# Designing a minibinder against a DUF3574 domain-containing protein

The target, a DUF3574 domain-containing protein from Hyphomicrobiales: MARGPFLLAALLAFATVPAEAQNGQAVSPAPGWQATPWADSVMLQTQMRFEMESPDGVGVSEQQWAKFLAEIIQPRFPQDVTVLEGTAPAKTGSAGVRLVLILHPNTPDALARVAAIAAAYGPRFGGAKVTRFDTPVRTGN

The starting design, a 93-residue minibinder: MLKLIKRLEYDEEEGYFSFFFTFEEDPEEIFEVRIYPKDPEDAEDIENFSDDDLLTLVTMALLAGGGPAAPVNFEIDGKLYPLIVEIELADEN

The predicted pose of the binder on its target:
Amino acid sequence: MARGPFLLAALLAFATVPAEAQNGQAVSPAPGWQATPWADSVMLQTQMRFEMESPDGVGVSEQQWAKFLAEIIQPRFPQDVTVLEGTAPAKTGSAGVRLVLILHPNTPDALARVAAIAAAYGPRFGGAKVTRFDTPVRTGN
Amino acid sequence: MLKLIKRLEYDEEEGYFSFFFTFEEDPEEIFEVRIYPKDPEDAEDIENFSDDDLLTLVTMALLAGGGPAAPVNFEIDGKLYPLIVEIELADEN
Repeated sequence: MARGPFLLAALLAFATVPAEAQNGQAVSPAPGWQATPWADSVMLQTQMRFEMESPDGVGVSEQQWAKFLAEIIQPRFPQDVTVLEGTAPAKTGSAGVRLVLILHPNTPDALARVAAIAAAYGPRFGGAKVTRFDTPVRTGN
Repeated sequence: MLKLIKRLEYDEEEGYFSFFFTFEEDPEEIFEVRIYPKDPEDAEDIENFSDDDLLTLVTMALLAGGGPAAPVNFEIDGKLYPLIVEIELADEN
């Protein structure tokens, strides 16, 4: 057996959803998540997955990607950005993806900048898909 | 590679949508994913995510390293979904 019996236990506590924005009641922090406040001081990791092909099969070239990175992503996040390259199955065979990892604070300004990056991609590239995933950065124990 | 095995309908009492996946390299280990939408009105949208979208969500959650957390955000097709995502090895009785 090449793997351990348990690859990942990602328990995202359901019962500790912050209540102040949703229903006006305070919610206790999740068990085992005590080092990080969930309000304004939380650091986030945002993953943005950019498909390098539109739904119509029109590709995003390396030059177009480099321009998007330089003109749209980097002015908003000049530091703490990692870009990974990959491929994924597509209707026309396989197509590239770009995974952008951004570390930023959980602030309205930073979240608005992430949203602006995500909103800019599709219109520039024929509706090419972007998927976003924000999660708190675990701080040490 | 990840392979989606099956999906279950949204559990309105418990408030989650679940599905099962495996790694093709070790298919005997089956994992359950539970997705708890913060807004119950989002459940219908989540049940209609494609297999590829669900597996993308799993991949992004695994890359983030897991652990208990406040809600995560997942944005797809221009809509942001505040979720709790839980991934565990499925127990056989």

The site is a face and edge of the target's strands. Binder helix 2 lies across target Gln47, Arg49, Thr131 and Phe133, while binder strand 4 pairs through its backbone with target Arg132 and Asp134.

All structures and binding effects here come from computation, not measurement. Each round makes substitutions in the current lead, the best design so far.

## Helix 2 and the neighbouring strands

Round 1 makes Leu57Val + Ile84Phe, and the predicted change in binding is a large decrease. Binder Leu57 only grazes target Phe133, and binder Ile84 has no consistent contact. The variant cannot be placed reliably on the target. Valine suits helices poorly and phenylalanine needs extra room, so either could disturb the binder's fold.

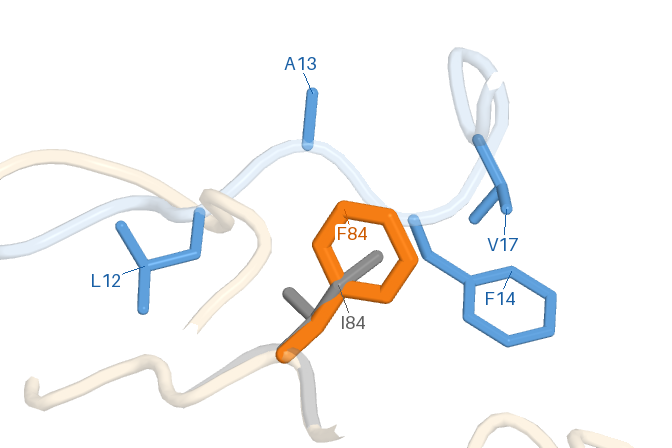
Ile84Phe near target Leu12, Ala13, Phe14 and Val17, with the old side chain gray, the new one orange and target residues blue. Only one of the repeated predictions is pictured each time, with dashes for its possible hydrogen bonds; some don't hold up in repeat predictions, and the text doesn't count them.

Once Lys38Ala + Met60Glu is made in round 2, the binder is expected to grip the target far more loosely than the current lead, still the starting design. Binder Lys38 is outside the interface, but binder Met60 nestles against target Gln47, Thr131, Arg132 and Phe133. No dependable bound arrangement emerges. Burying a charge in place of methionine is the likelier cause, though the pair is not separated.

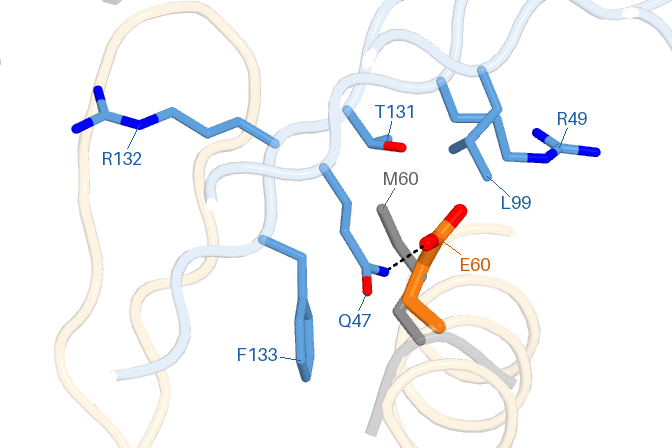
Met60Glu with target Gln47, Arg49, Leu99, Thr131, Arg132 and Phe133.

The round 3 variant, Phe31Lys + Thr56Ile, is predicted to be better able to bind and becomes the current lead. Binder position 31 stays clear of the target. Binder Ile56, like the threonine before it, rests on target Arg49 and Thr131, although the binder sits differently. Replacing a hydroxyl with hydrocarbon may better cover the nonpolar parts of those side chains, but Lys31 could also contribute.

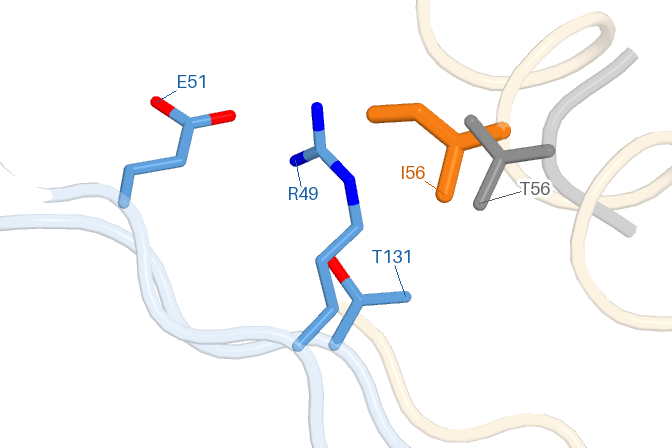
Thr56Ile beside target Arg49, Glu51 and Thr131.

Round 4 introduces Phe74Ala, which is modelled to associate far less readily than the current lead. The ring of binder Phe74, on strand 4, lies against target Thr131 and Phe133, whereas alanine only brushes target Arg132 and Phe133. The binder moves, and its Asn73 loses a hydrogen bond to target Asp134. The ring therefore seems both to fill space and to steady the strand.

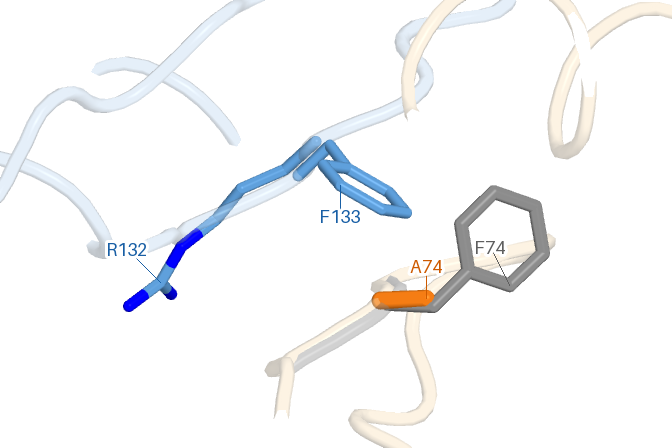
Phe74Ala near target Arg132 and Phe133.

## Strand 4 and its surroundings

For Ala69Ile + Ile76Pro in round 5, the computed change in binding is an increase, and both substitutions are carried forward. Binder Ile69 reaches target Phe14, where alanine had no contact. Binder Pro76 only skims target Lys129, Val130 and Thr131, where isoleucine leaned on Lys129.

As the binder resettles, its Pro71 trades contact with target Pro37 for Trp38 and Pro136, and its backbone hydrogen bond moves from target Trp38 to Thr135. Binder Met60 leaves target Arg132. Proline may stiffen the loop after strand 4 and favor this seating, but neither substitution can claim the gain alone.

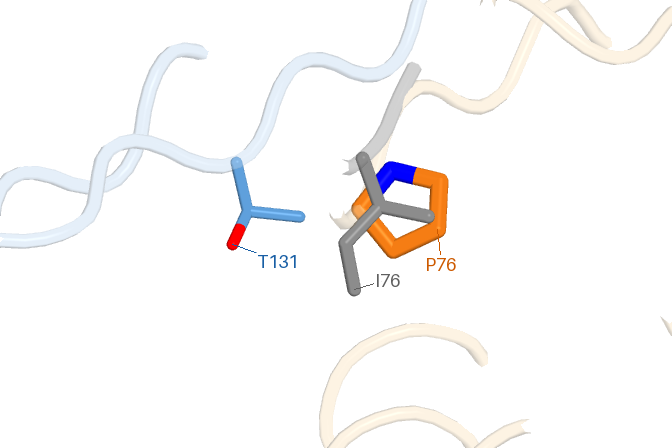
Ile76Pro beside target Thr131.

With Phe74Ile in round 6, the binder is predicted to hold the target much more loosely than the current lead. Isoleucine makes only glancing contact with target Thr131 and Arg132 and misses Phe133. Helix 2 picks up contacts with target Arg49 and Thr135, but binder Pro71 loses its hydrogen bond to Thr135, and binder Glu75 its packing and salt bridge with target Arg132. Hydrophobicity alone is apparently insufficient: a branched side chain lacks the ring's reach and flat face.

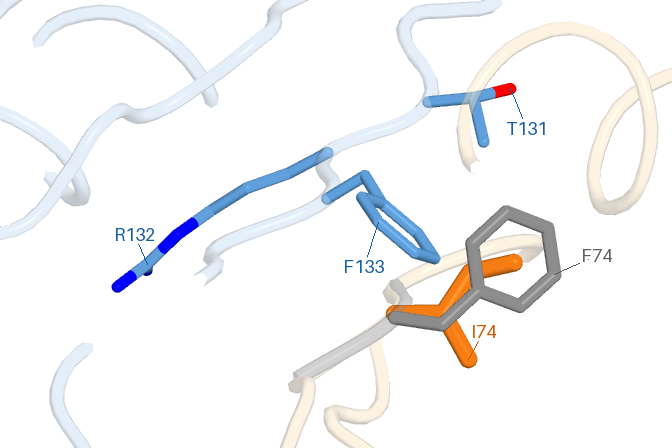
Phe74Ile with target Thr131, Arg132 and Phe133.

Leu55Glu + Glu86Asp, in round 7, is expected to leave the binder far less able to bind. Neither binder position holds a contact with the target before or after. Even so, binder Phe74 slips off target Phe133, and binder Pro71 loses its hydrogen bond to target Thr135. The effect is presumably indirect, perhaps through poorer support for helix 2 when a leucine becomes charged.

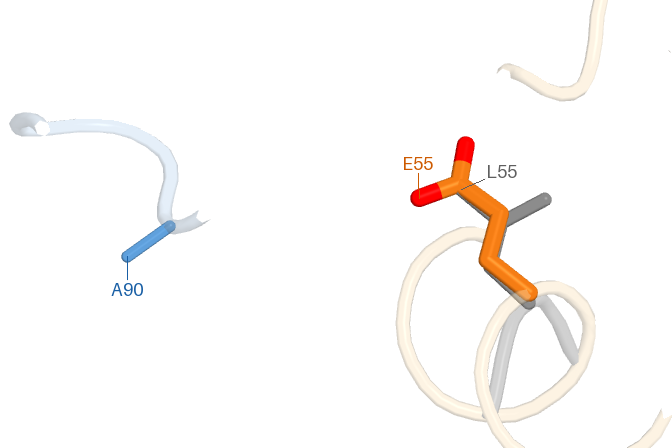
Leu55Glu near target Ala90.

Round 8 brings Tyr81Leu + Pro82Ile to strand 5, and the variant is computed to associate less readily than the current lead. Neither original binder residue engages the target, and of the replacements only Ile82 does, meeting target Pro37. Meanwhile binder Pro71 lets go of target Thr135 and Pro136, and binder Met1 leaves target Pro89. The added contact seems a poor exchange.

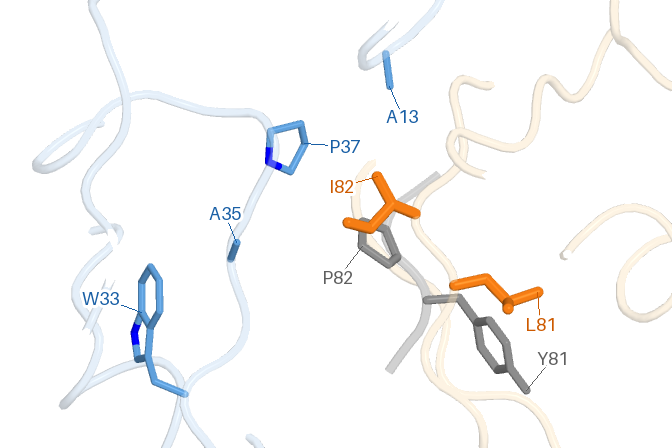
Tyr81Leu + Pro82Ile near target Ala13, Trp33, Ala35 and Pro37.

Round 9 makes Glu75Met, for which the prediction is an increase in binding, and this variant becomes the current lead. Binder Glu75 forms a salt bridge with target Arg132. Methionine gives that up but retains the backbone pairing and packing with the same residue. An exposed salt bridge often earns little because water competes for both charges, and a flexible nonpolar chain may suit the arginine's hydrocarbon stem better.

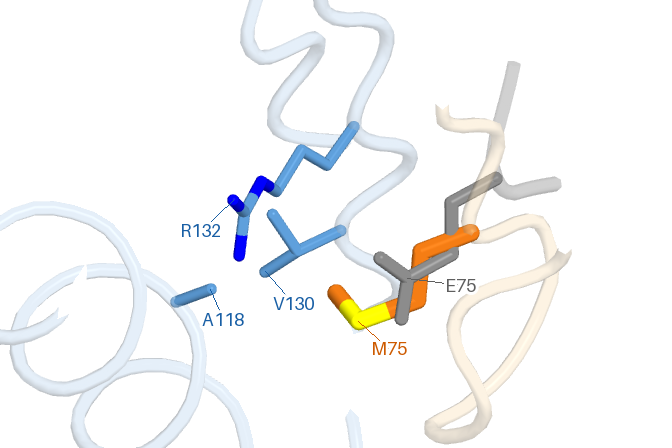
Glu75Met with target Ala118, Val130 and Arg132.

## The region around target Phe133

Once Met60Asn + Ala70Thr is made in round 10, the modelled grip is far looser than the current lead's. Binder position 70 grazes target Thr135 either way. Binder Asn60 hydrogen-bonds to target Gln47 and touches Phe133, but lacks methionine's packing against Gln47 and Thr131. Binder Ile56 and Ala61 also lose target Thr131 and Phe133, respectively. A short polar side chain probably underfills this space, although Thr70 may share responsibility.

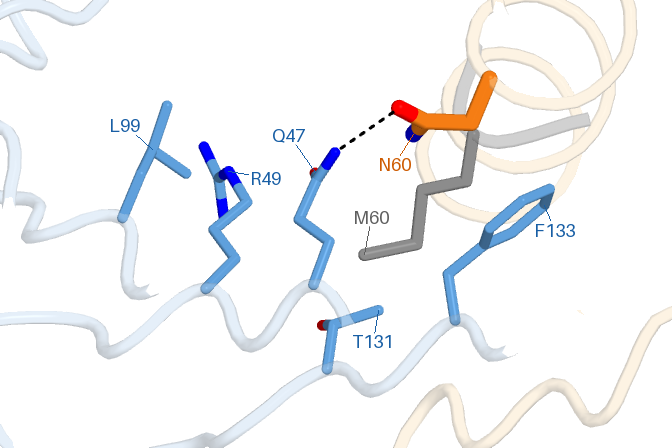
Met60Asn with target Gln47, Arg49, Leu99, Thr131 and Phe133.

The round 11 variant, Phe74Asp + Glu88Gln, is predicted to be much less able to bind. Binder Glu88 has no regular target partner, while the aspartate puts a short, charged group where a ring covered target Thr131 and Phe133. The complex no longer takes a trustworthy shape, and the earlier results at position 74 point to the aspartate.

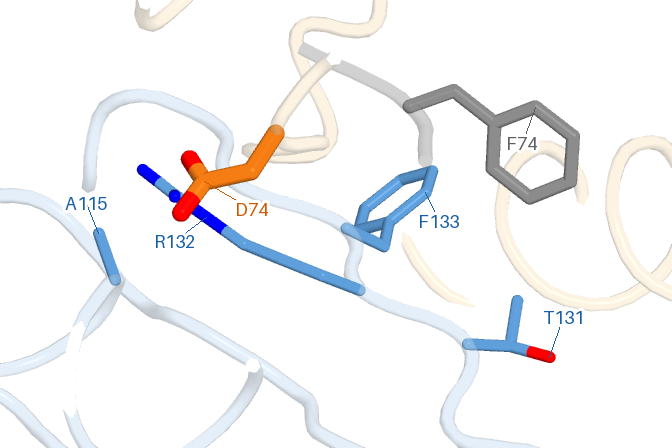
Phe74Asp near target Ala115, Thr131, Arg132 and Phe133.

Round 12 tries Ile69Ala + Val72Ala, which is expected to associate about as readily as the current lead and is not retained. Binder Ile69 by now has no lasting target contact, and alanine makes none. Binder Ala72 still touches target Phe133, as valine does. Neither position appears to need bulk, which suggests that Pro76 mattered more in round 5.

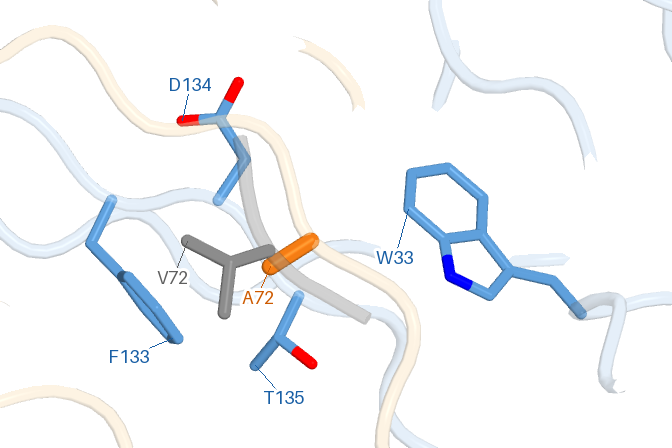
Val72Ala with target Trp33, Phe133, Asp134 and Thr135.

## The interface and its margins

For Glu88Gln alone, in round 13, the computed binding is essentially unchanged, and the current lead stays. This strand 5 position makes no consistent target contact with or without its charge. The result strengthens the inference that Asp74 caused the loss in round 11.

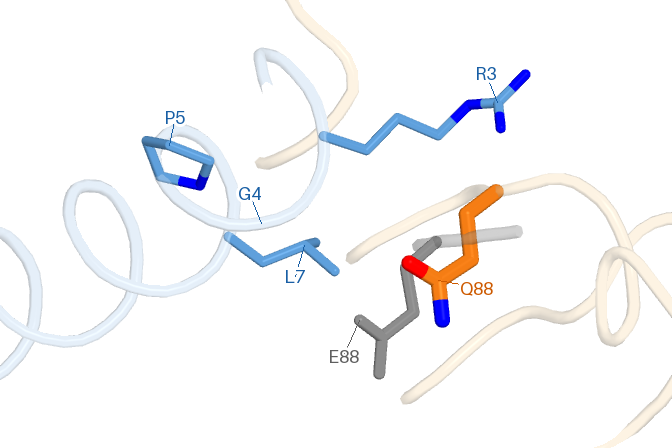
Glu88Gln near target Arg3, Gly4, Pro5 and Leu7.

With Ala64Leu + Phe74Leu in round 14, the binder is expected to grip far more loosely than the current lead. Binder Ala64 and Phe74 both lie against target Phe133, and the variant finds no reliable placement. Leucine might crowd the interface at position 64, underfill it at position 74, or both.

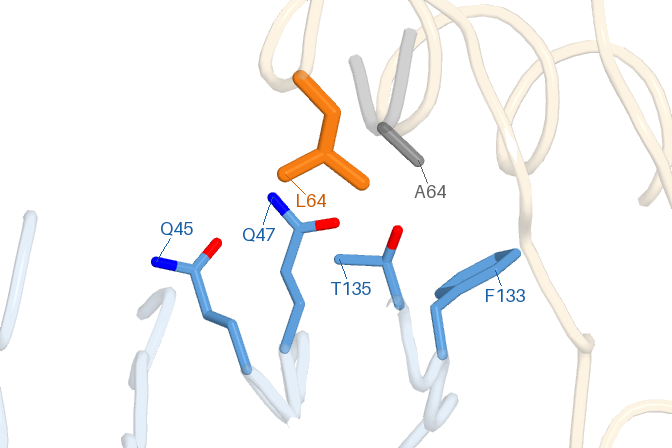
Ala64Leu with target Gln45, Gln47, Phe133 and Thr135.

Pro71Leu, in round 15, is predicted to leave the binder far less able to bind. Binder Pro71 rests on target Pro136 and makes a backbone hydrogen bond to target Thr135. With leucine, the binder's position on the target becomes uncertain. Proline's ring restricts the backbone and may hold this stretch of strand 4 ready to meet the target.

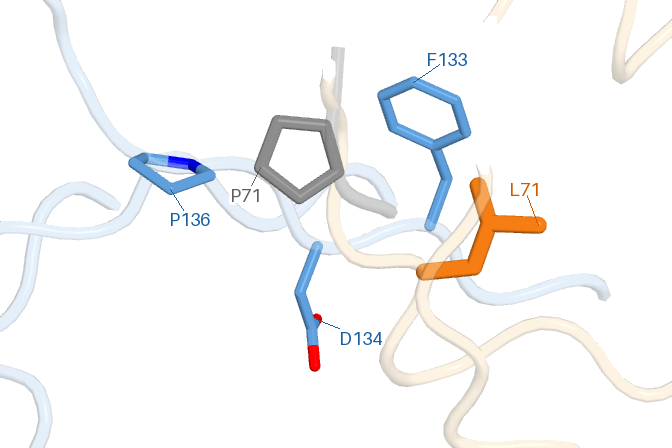
Pro71Leu near target Phe133, Asp134 and Pro136.

Round 16 makes Pro68Val + Asn73Gln, which is modelled to associate about as readily as the current lead and is not carried forward. Binder position 68 remains out of contact. Binder Gln73 preserves asparagine's packing and hydrogen bonds with target Asp134 and extends to target Pro37 and Trp38. Binder Pro71 switches from target Thr135 and Pro136 to Pro37 and Trp38, so gains and losses may cancel.

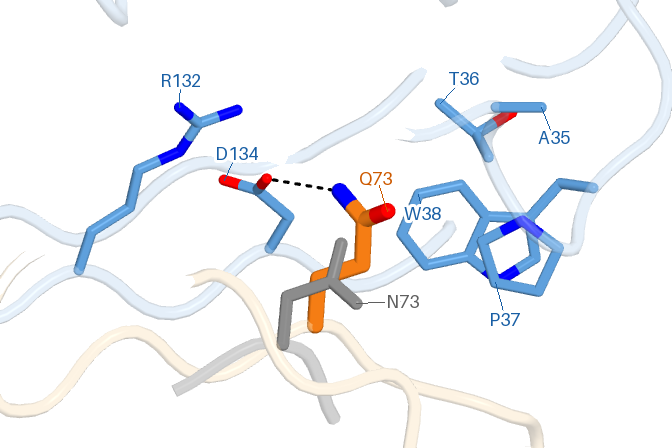
Asn73Gln with target Ala35, Thr36, Pro37, Trp38, Arg132 and Asp134.

For Met60Leu + Phe74Trp in round 17, the prediction is a large decrease in binding. Binder Leu60 keeps target Gln47 and Phe133 but exchanges Thr131 for Leu99, and binder Trp74 meets target Thr131 and Phe133 as phenylalanine does. Elsewhere, binder Ile56 loses target Thr131, binder Asn73 a hydrogen bond to target Asp134, and binder Leu80 its contact with target Arg132. The larger ring or the branched leucine may push neighbouring residues out of place.

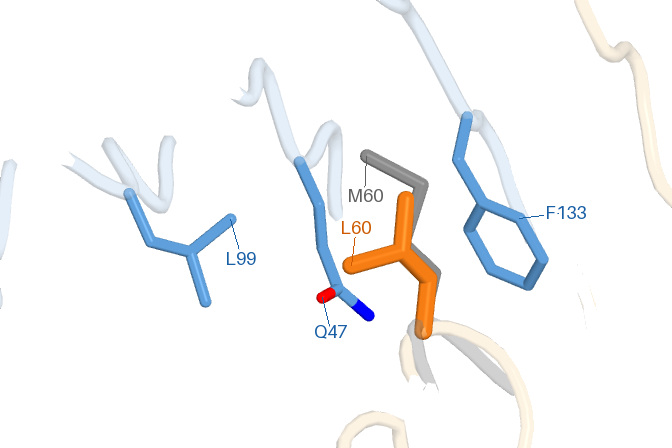
Met60Leu with target Gln47, Leu99 and Phe133.

## What the target wants from a binder

The best design comes from round 9 and carries Phe31Lys + Thr56Ile + Ala69Ile + Glu75Met + Ile76Pro. It is predicted to bind far better than the starting design, with a confidently modelled interface.

Its sequence: MLKLIKRLEYDEEEGYFSFFFTFEEDPEEIKEVRIYPKDPEDAEDIENFSDDDLLILVTMALLAGGGPIAPVNFMPDGKLYPLIVEIELADEN

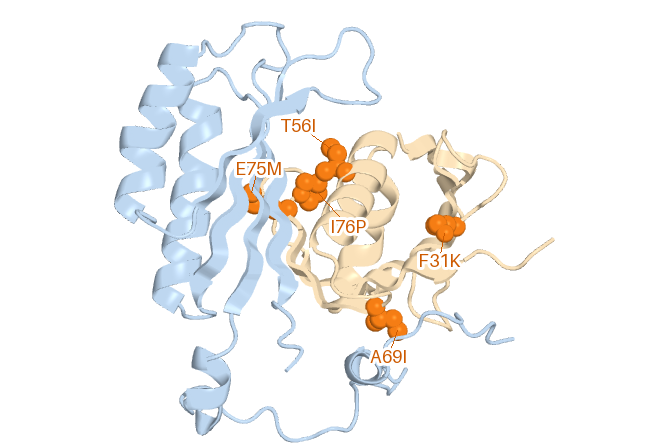
The final complex, with the target pale blue, the binder pale orange and side chains that differ from the start as orange spheres.

The predictions favor a closely fitted nonpolar surface over target Thr131 and Phe133, centred on binder Phe74 and Met60. Position 74 prefers a phenyl ring to alanine or isoleucine. Methionine looks best at position 60, although every alternative came with a second substitution. Around them, the favored design places Ile56 on target Arg49 and Thr131, sets Leu57, Ala61 and Ala64 against target Phe133, and keeps a salt bridge from Asp53 to target Lys129.

Along strand 4, the predictions favor backbone pairing with target Arg132 and Asp134, a rigid proline at binder position 71, an amide at 73 and methionine over glutamate at 75, probably helped by proline at 76. Binder positions 69, 72 and 88 tolerate the changes tried.

The models argue against charge or altered shape at binder positions 60 and 74, and against replacing Pro71. Substitutions away from the interface also need care, since they can unseat the contacts that carry it.